Reshaping a nanobody against a glucose-specific EIIA domain

A histidine on a beta strand, set among hydrophobic side chains, was the landmark of this site. The target was the EIIA type-1 domain of the glucose-specific PTS component EIIBCA from Corynebacterium glutamicum. Every interface was a computer model, and every effect on binding was predicted from those models, not measured.

Target sequence: DPIFAAGKLGPGIAIEPTGNTVVAPADATVILVQKSGHAVALRLESGVELLIHIGLDTVQLGGEGFKVHVERKQQVKAGDPLITFDPEFIRSKNLPLITPVVVSN

Starting nanobody: EVQLVESGGGLVQPGRSLTLSCAASGFTVSKYVMGWYRQAPGKQRELVAAIGGGFTSYADSVKGRFTISRDNAKNSIYLQMNSLRPEDTALYYCARIDFTPGLRETYVWGQGTQVTVSS

Backbone model:
């Protein structure tokens, strides 16, 4: 369960997921879902905007290996699922799963 | 000016070790996802290792042999390469990886340092 552990520090914060589902780290509004399903952006109630980007170069998968549970403008609560991904599939494509969590504003 | 300068490459025999260094200027490395990439002749540039927050990640081909690390006081990242093999021969690049909502990743690259593993 990826929890936003690093807080609101700098754009270089990243995690290695231990499960297969990215969840909302706090109550938020979904502001962007990438068409290929590998990334989602949230606006927290504090006004902080976060980008959660599953893996590196995973846009090239074209949505294969990702299941998106949310849409733009949706209100979510902490713990609500955002994106489920298939770690074995992604690793089979030789792509790393390190997941940046970046404050975008 | 944002700049990445790699060093530490060279010619080494199989089974030996090398340490690559990447000195960054114009930004703070601890605030970014940083990576080492490599490109062998005729091949695409590939990720070798990445570091961000409290996590590291490695290509399967180097796991257990290579270690990425960061020294915040020197604003640098390193790649310790042990048990080198001929297939590790490549130009190694340091990168800062930038993530922007709605856009593909973008990169700041260094000029690269050559590692050649050969008898």
């Amino acid at each position: 369960d990826p929890i936003f552990a690093a807080g609101k520090l700098g754009p270089g914060i990243a995690i290695e997921p231990t499960g297969n589902t990215v969840v909302a780290p706090a109550d938020a509004t979904v502001i962007l879902v990438q068409k290929s399903g590998h990334a989602v952006a949230l606006r927290l109630e504090s006004g902080v905007e976060l980008l959660i980007h599953i893996g590196l170069d995973t846009v090239q998968l074209g949505g294969e290996g990702f299941k998106v549970h949310v849409e733009r403008k949706q209100q979510v609560k902490a713990g609500d699922p955002l994106i489920t991904f298939d770690p074995e599939f992604i690793r089979s494509k030789n792509l790393p799963l390190i997941t940046p969590v970046v404050v975008s504003n | 000016e944002v700049q990445l300068v790699e060093s530490g490459g060279g010619l080494v025999q199989p089974g030996r070790s090398l340490t690559l260094s990447c000195a960054a200027s114009g930004f703070t490395v601890s605030k970014y996802v940083m990576g080492w990439y490599r490109q062998a002749p005729g091949k695409q540039r590939e990720l070798v290792a990445a570091i961000g927050g409290g996590f590291t990640s490695y290509a399967d081909s180097v796991k257990g042999r290579f270690t990425i690390s960061r020294d915040n006081a020197k604003n640098s990242i390193y790649l310790q390469m042990n048990s080198l093999r001929p297939e590790d021969t490549a130009l190694y690049y340091c990168a800062r990886i930038d993530f922007t909502p709605g856009l593909r990743e973008t990169y700041v690259w260094g000029q690269g340092t050559q590692v050649t593993v050969s008898s």

Numbering is sequential along each chain, not by an antibody scheme, and all mutations were in the nanobody.

Round 1 tested p.Pro101Trp in the third binding loop, CDR3. The starting nanobody could not be placed reliably on the target, so the proline had no known partners. Predicted binding was probably reduced, and the mutation was dropped. The variant could not be placed either, leaving no structural explanation.

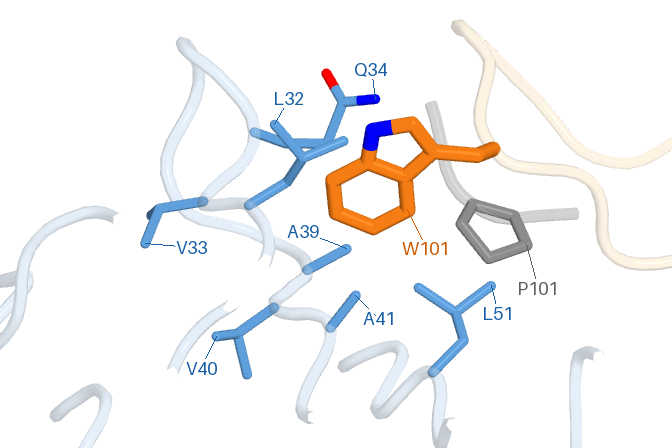
The p.Pro101Trp mutation near target Leu32, Gln34 and Leu51, with the old side chain gray, the new one orange and target residues blue. Only one of the repeated predictions is pictured each time, with dashes for its possible hydrogen bonds; the text follows the consensus of the predictions, so the two can differ.

Round 2 tried p.Glu105Leu, replacing a CDR3 glutamate whose contacts were likewise unknown. Computed binding probably went down, and the starting sequence remained the working design. Trading this charge for a hydrophobic side chain left the binding mode unresolved.

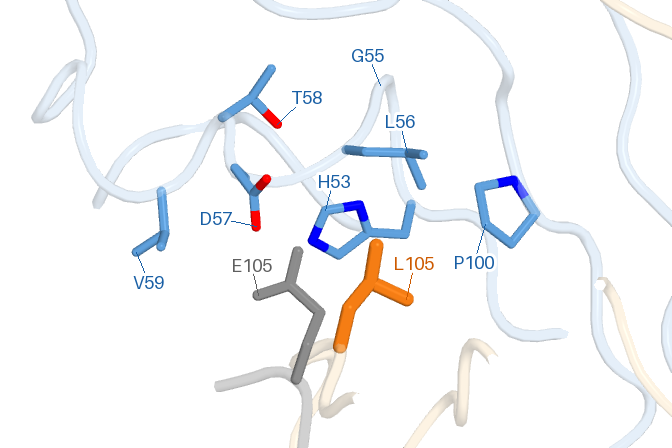
The p.Glu105Leu mutation near target His53, Leu56 and Asp57.

Round 3 combined p.Tyr32Asn in CDR1 with p.Glu105Gln, neither old residue having defined partners. Predicted binding was greatly improved, and both mutations were carried forward. Gln105 lay against target Leu56 and Asp57 and hydrogen-bonded to the aspartate's side chain and backbone, while Asn32 only grazed target Pro11 and Gly12. An amide can donate hydrogen bonds to a carboxylate that would repel glutamate. That was a plausible reason for the gain, although neither mutation was tested alone.

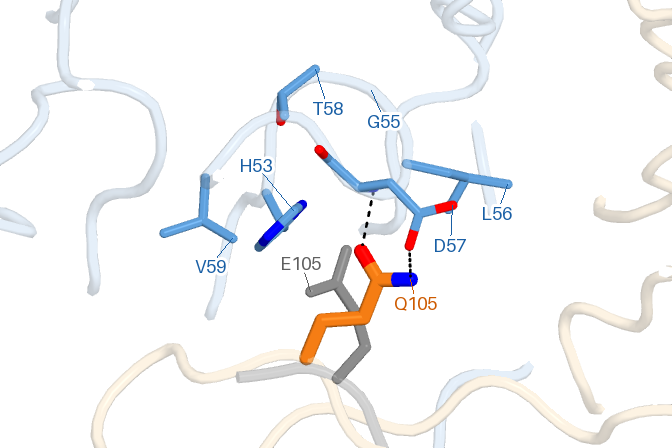
The p.Glu105Gln mutation near target His53, Leu56 and Asp57.

Round 4 made p.Val33Ile in CDR1, where the valine rested on target Leu56 and Pro100. Computed binding went up, and isoleucine joined the working design. It kept the contact with target Pro100 and met Ile13 in place of Leu56. The extra carbon may have filled this hydrophobic space more snugly.

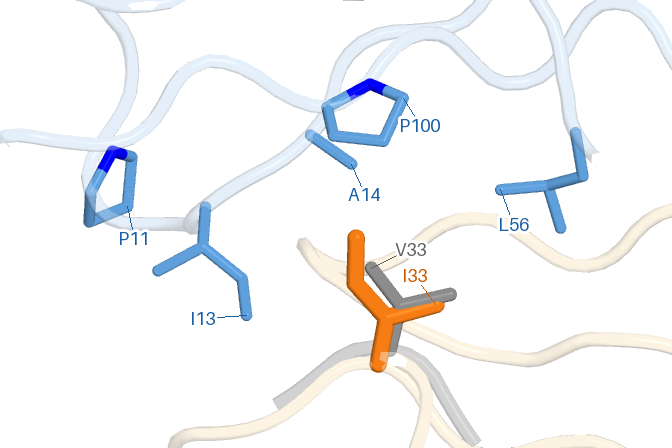
The p.Val33Ile mutation among target Ile13, Leu56 and Pro100.

In round 5, p.Arg104Lys replaced a CDR3 arginine that merely brushed target Gln34. Predicted binding was essentially unchanged, so arginine stayed. Lysine found no lasting partner, and the backbone of nanobody Leu103 lost its hydrogen bond to target Gln34. Neither basic side chain seemed to contribute much.

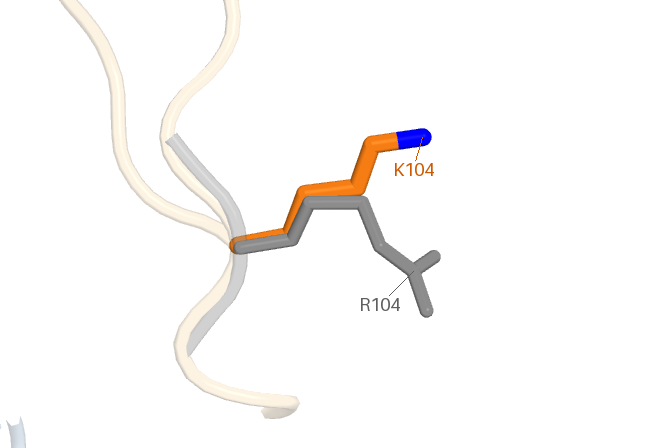
The p.Arg104Lys mutation, with no target residue near enough to draw.

Round 6 introduced p.Ser57Leu in CDR2, where the serine sat against target Ile98. Computed binding held about level, and serine was retained. Leucine reached target Pro96 as well as Ile98, but the nanobody shifted: its Ile33 left target Ile13 and Pro100 for Leu9, and its Arg96 approached the similarly charged target Lys8. Gains and losses may have cancelled.

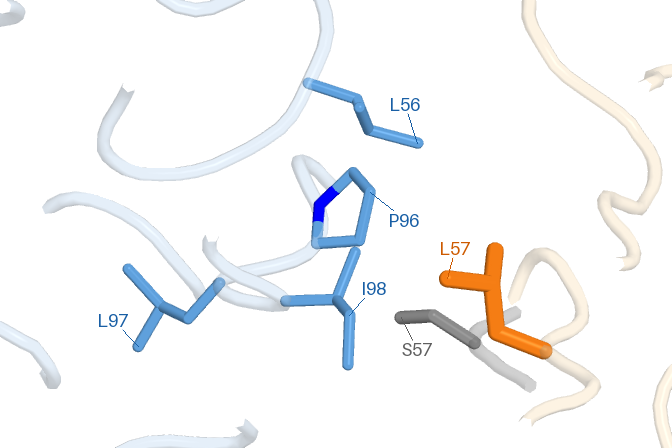
The p.Ser57Leu mutation beside target Pro96 and Ile98.

Round 7 paired p.Thr100Lys with p.Gln105Tyr in CDR3. The threonine scarcely reached target Leu51, whereas the glutamine contacted target Leu56 and hydrogen-bonded to Asp57. Predicted binding was sharply reduced, and the pair was discarded. The nanobody no longer had a dependable position on the target. Replacing the amide with a bulky ring was a likely cause, but the lysine could have shared the blame.

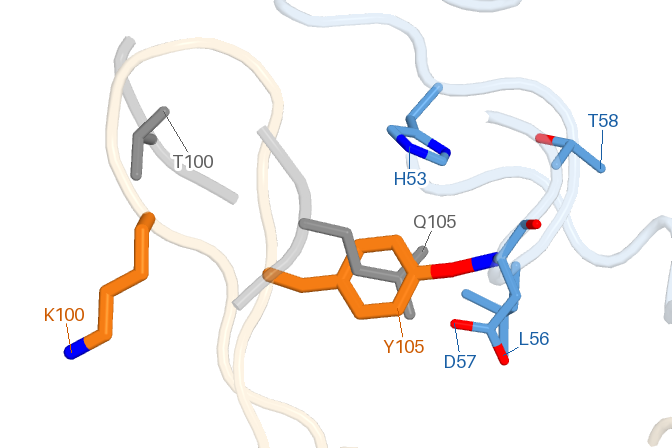
The p.Thr100Lys and p.Gln105Tyr mutations, with target His53, Leu56 and Asp57.

Round 8 changed the same threonine, with its faint contact to target Leu51, through p.Thr100Asp. Computed binding hardly moved, and the mutation was not kept. Aspartate leaned on target Phe4 but came close to target Asp1. Repulsion between the acids may have offset gains such as new hydrogen bonds from nanobody Ser57 to target Glu16 and the backbone of Ile98.

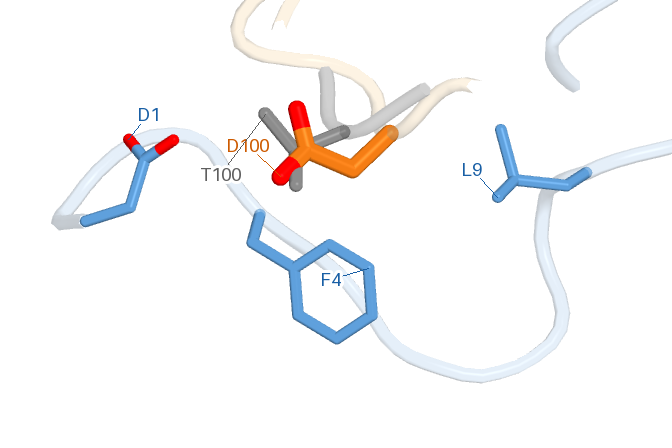
The p.Thr100Asp mutation near target Asp1, Phe4 and Leu9.

Round 9 examined p.Phe55Gly in CDR2, where the ring lay across target Ala14, Ile15 and Glu16. Computed binding went down, so phenylalanine stayed. Glycine only skimmed target Ala14 and Ile98. A new backbone hydrogen bond between nanobody Gly54 and target Ala14 apparently could not make up for the surface the ring had buried.

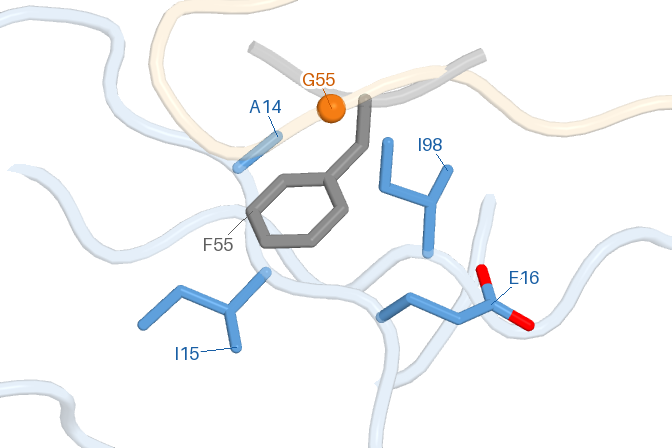
The p.Phe55Gly mutation beside target Ala14, Ile15, Glu16 and Ile98.

Round 10 applied p.Arg104Asn to the arginine at the fringe of target Gln34. Predicted binding was about the same, and the working design stood. Asparagine hydrogen-bonded to that glutamine, and nanobody Lys31 and Gly53 formed backbone hydrogen bonds with target Gly12. Such bonds often just replace bonds to water, which might explain the lack of benefit.

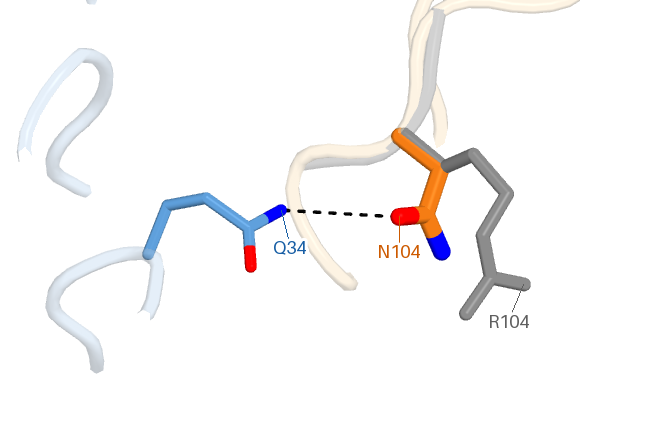
The p.Arg104Asn mutation beside target Gln34.

Round 11 brought together p.Phe99Gln and p.Gln105Lys in CDR3. The phenylalanine pressed against target His53 and Pro100, and the glutamine engaged target Leu56 and Asp57. Computed binding went down steeply, and both mutations were rejected. In a shifted complex, Gln99 hydrogen-bonded to target His53 but lost Pro100, while Lys105 lay against target Val59 instead of pairing with Asp57. Lost aromatic packing and lost hydrogen bonds could each have mattered, and the round did not separate them.

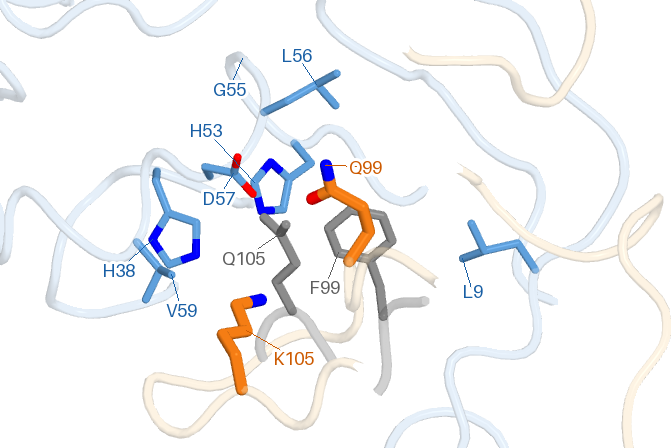
The p.Phe99Gln and p.Gln105Lys mutations, with target His53, Leu56, Asp57 and Val59.

Round 12 tested p.Gly52Val in CDR2, where glycine made only glancing contact with target Ala14 and Ile98. Predicted binding was slightly improved, and valine was adopted. It settled against both residues, probably filling a small hydrophobic gap. Meanwhile nanobody Ile33 and Phe55 lost touch with target Ile13 and Ile15, respectively, which may have limited the gain.

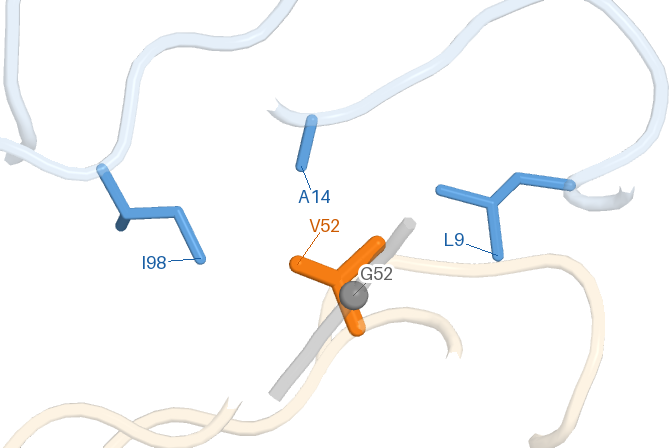
The p.Gly52Val mutation among target Leu9, Ala14 and Ile98.

Round 13 tried p.Leu103Met in CDR3. The leucine nestled among target Leu32, Val33, Gln34, Ala39, Val40, Ala41 and Leu51, and its backbone hydrogen-bonded to Gln34. The mutation left predicted binding roughly unchanged and was set aside. Methionine covered the same patch without that hydrogen bond, suggesting that another hydrophobic chain of similar size could do the job.

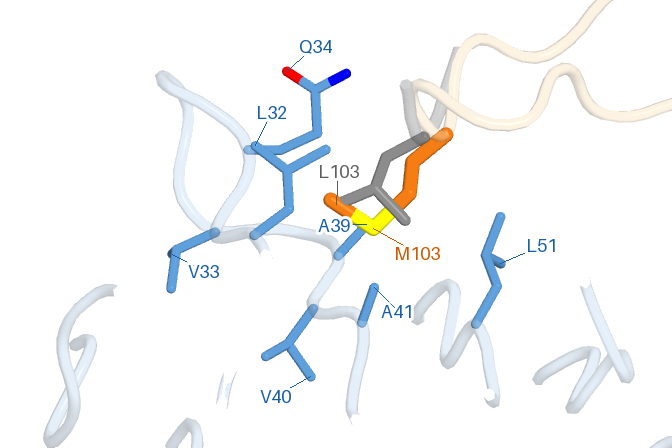
The p.Leu103Met mutation among target Leu32, Gln34, Ala41 and Leu51.

In round 14, p.Val52Leu enlarged the side chain lying on target Ala14 and Ile98. Predicted binding was reduced, and valine remained. Leucine kept both partners and added target Phe4, so the contacts did not explain the loss. Perhaps the space suited a compact, beta-branched residue better than a longer one.

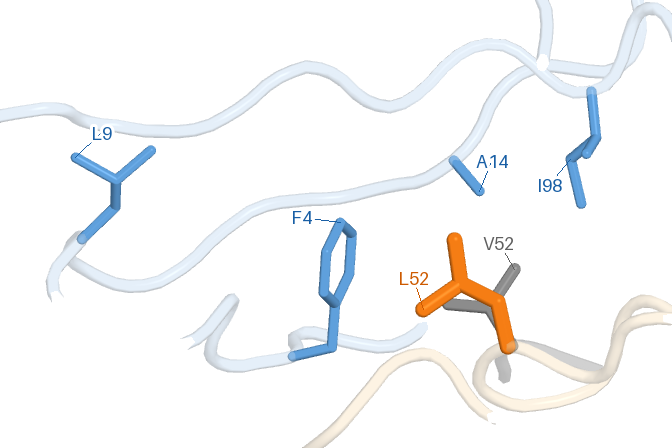
The p.Val52Leu mutation among target Phe4, Ala14 and Ile98.

Round 15 made the reversion p.Ile33Val, at a point when the isoleucine rested on target Pro100 alone. Computed binding went down, and isoleucine was kept. Valine touched target Leu56 and Pro100, but the backbones of nanobody Asp60 and Leu103 lost their hydrogen bonds to target Asn94 and Gln34, respectively. The result agreed with round 4 and hinted that isoleucine helped seat the wider interface.

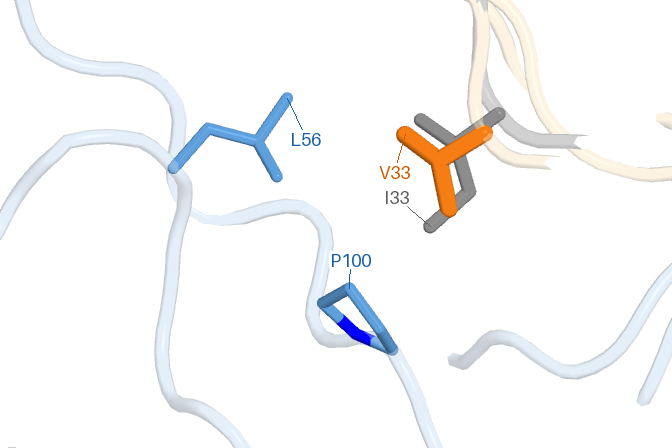
The p.Ile33Val mutation beside target Leu56 and Pro100.

Round 16 introduced p.Thr100Leu at the threonine that skirted target Leu51. Predicted binding was reduced, so threonine stayed. Leucine made no consistent target contact, nanobody Phe55 left target Ile98, and nanobody Leu103 lost its backbone hydrogen bond to target Gln34. The larger hydrophobic group apparently found nowhere to bury itself and may have disturbed the loop.

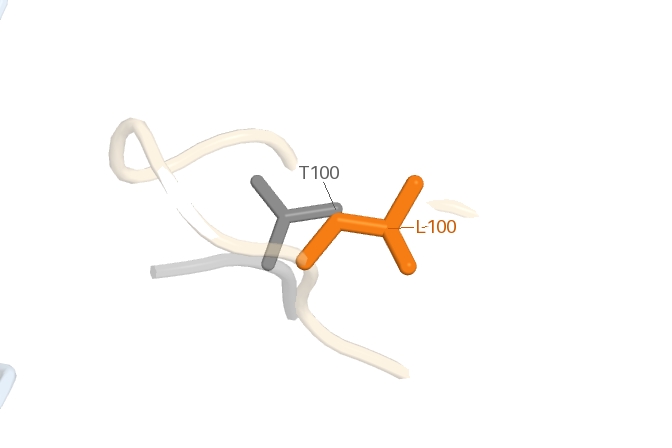
The p.Thr100Leu mutation, with no target residue near enough to draw.

Round 17 tested p.Leu103Trp at the leucine occupying the patch around target Leu32, Ala41 and Leu51. Computed binding stayed about level, and leucine was retained. Tryptophan kept those partners and the backbone hydrogen bond to target Gln34, but traded the rest of the patch for target Ile31, Glu49 and Ser104. Together with the methionine result, this suggested an open surface that accepted extra bulk without rewarding it.

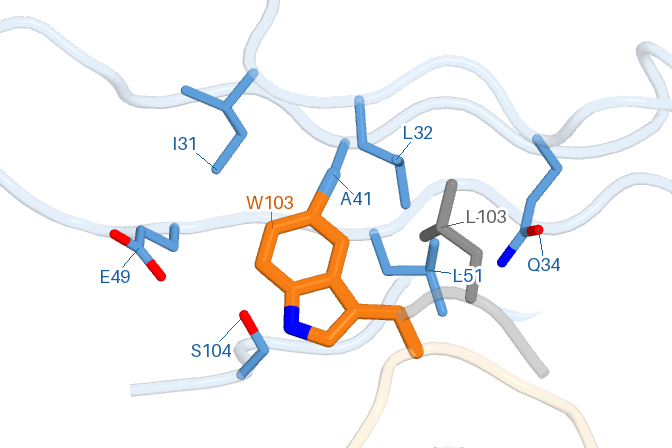
The p.Leu103Trp mutation among target Ile31, Leu32, Ala41, Glu49 and Leu51.

Round 18 made p.Gly102Leu in CDR3, where the glycine backbone hydrogen-bonded to target Gln34. Computed binding went up slightly, and leucine entered the working design. It preserved that bond and added side-chain contact with target Leu32. Neighbouring nanobody Leu103 lost its contact with target Val33 and its own bond to Gln34, so the added burial probably came at some cost.

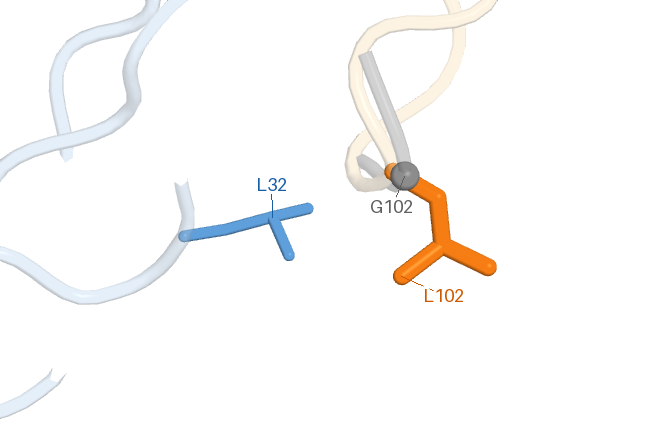
The p.Gly102Leu mutation beside target Leu32.

Round 19 combined p.Leu102Lys with p.Tyr107Val in CDR3. The leucine lay on target Leu32 with its backbone bonded to Gln34, and the tyrosine hydrogen-bonded to target Asp57. Predicted binding was slightly reduced, and neither mutation was kept. Lysine held the backbone bond but left target Leu32, while valine had no stable partner. Either loss could have been responsible, perhaps softened by nanobody Leu103 regaining its contacts with target Val33 and Gln34.

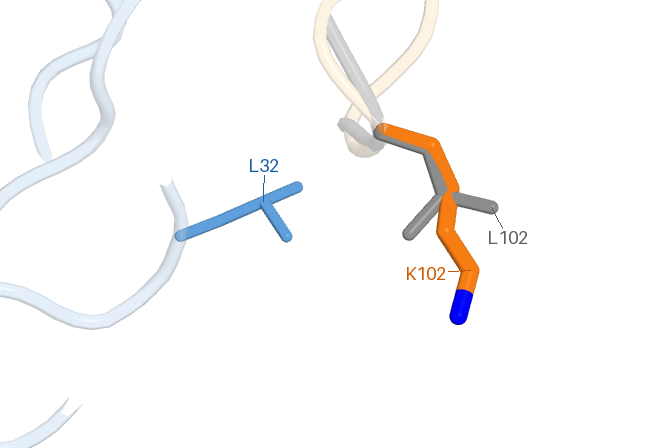
The p.Leu102Lys mutation beside target Leu32.

The best design overall was the working design from round 18, carrying p.Tyr32Asn, p.Val33Ile, p.Gly52Val, p.Gly102Leu and p.Glu105Gln. Its predicted binding was greatly improved over the start, and its interface was modelled with confidence.

Final nanobody: EVQLVESGGGLVQPGRSLTLSCAASGFTVSKNIMGWYRQAPGKQRELVAAIVGGFTSYADSVKGRFTISRDNAKNSIYLQMNSLRPEDTALYYCARIDFTPLLRQTYVWGQGTQVTVSS

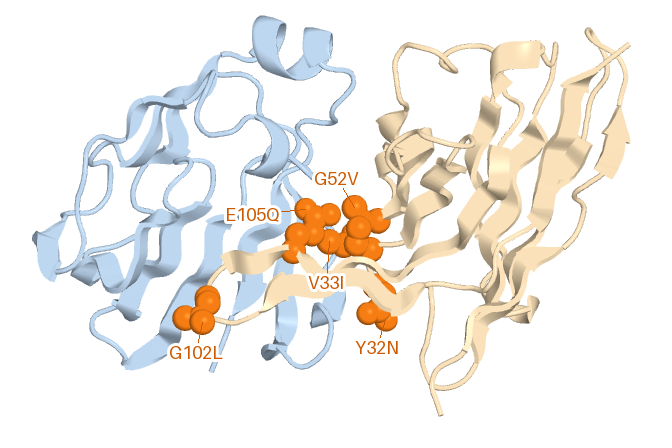
The whole final complex, with the target pale blue, the nanobody pale orange and side chains that differ from the start as orange spheres.

The predictions favored neutral hydrogen-bond donors around target Asp57, supplied by nanobody Gln105, Tyr107 and framework Tyr37. Elsewhere they mostly favored hydrophobic side chains matched to the available space. Nanobody Ile33 covered target Phe4 and Pro100, the compact Val52 and aromatic Phe55 covered target Ala14 and Ile98, and Phe99, never mutated alone, met target His53 and Pro100. Nanobody Leu102 and Leu103 occupied the patch around target Leu32, with methionine or tryptophan tolerated at position 103. The substitutions tried at nanobody positions 57 and 104 made little difference.

The predictions disfavored removing the nanobody's ring at position 55, shortening Ile33, lengthening Val52 to leucine and placing leucine at position 100. The largest computed losses came from the double mutations that replaced Gln105, which made an amide facing target Asp57 the most prudent feature to preserve.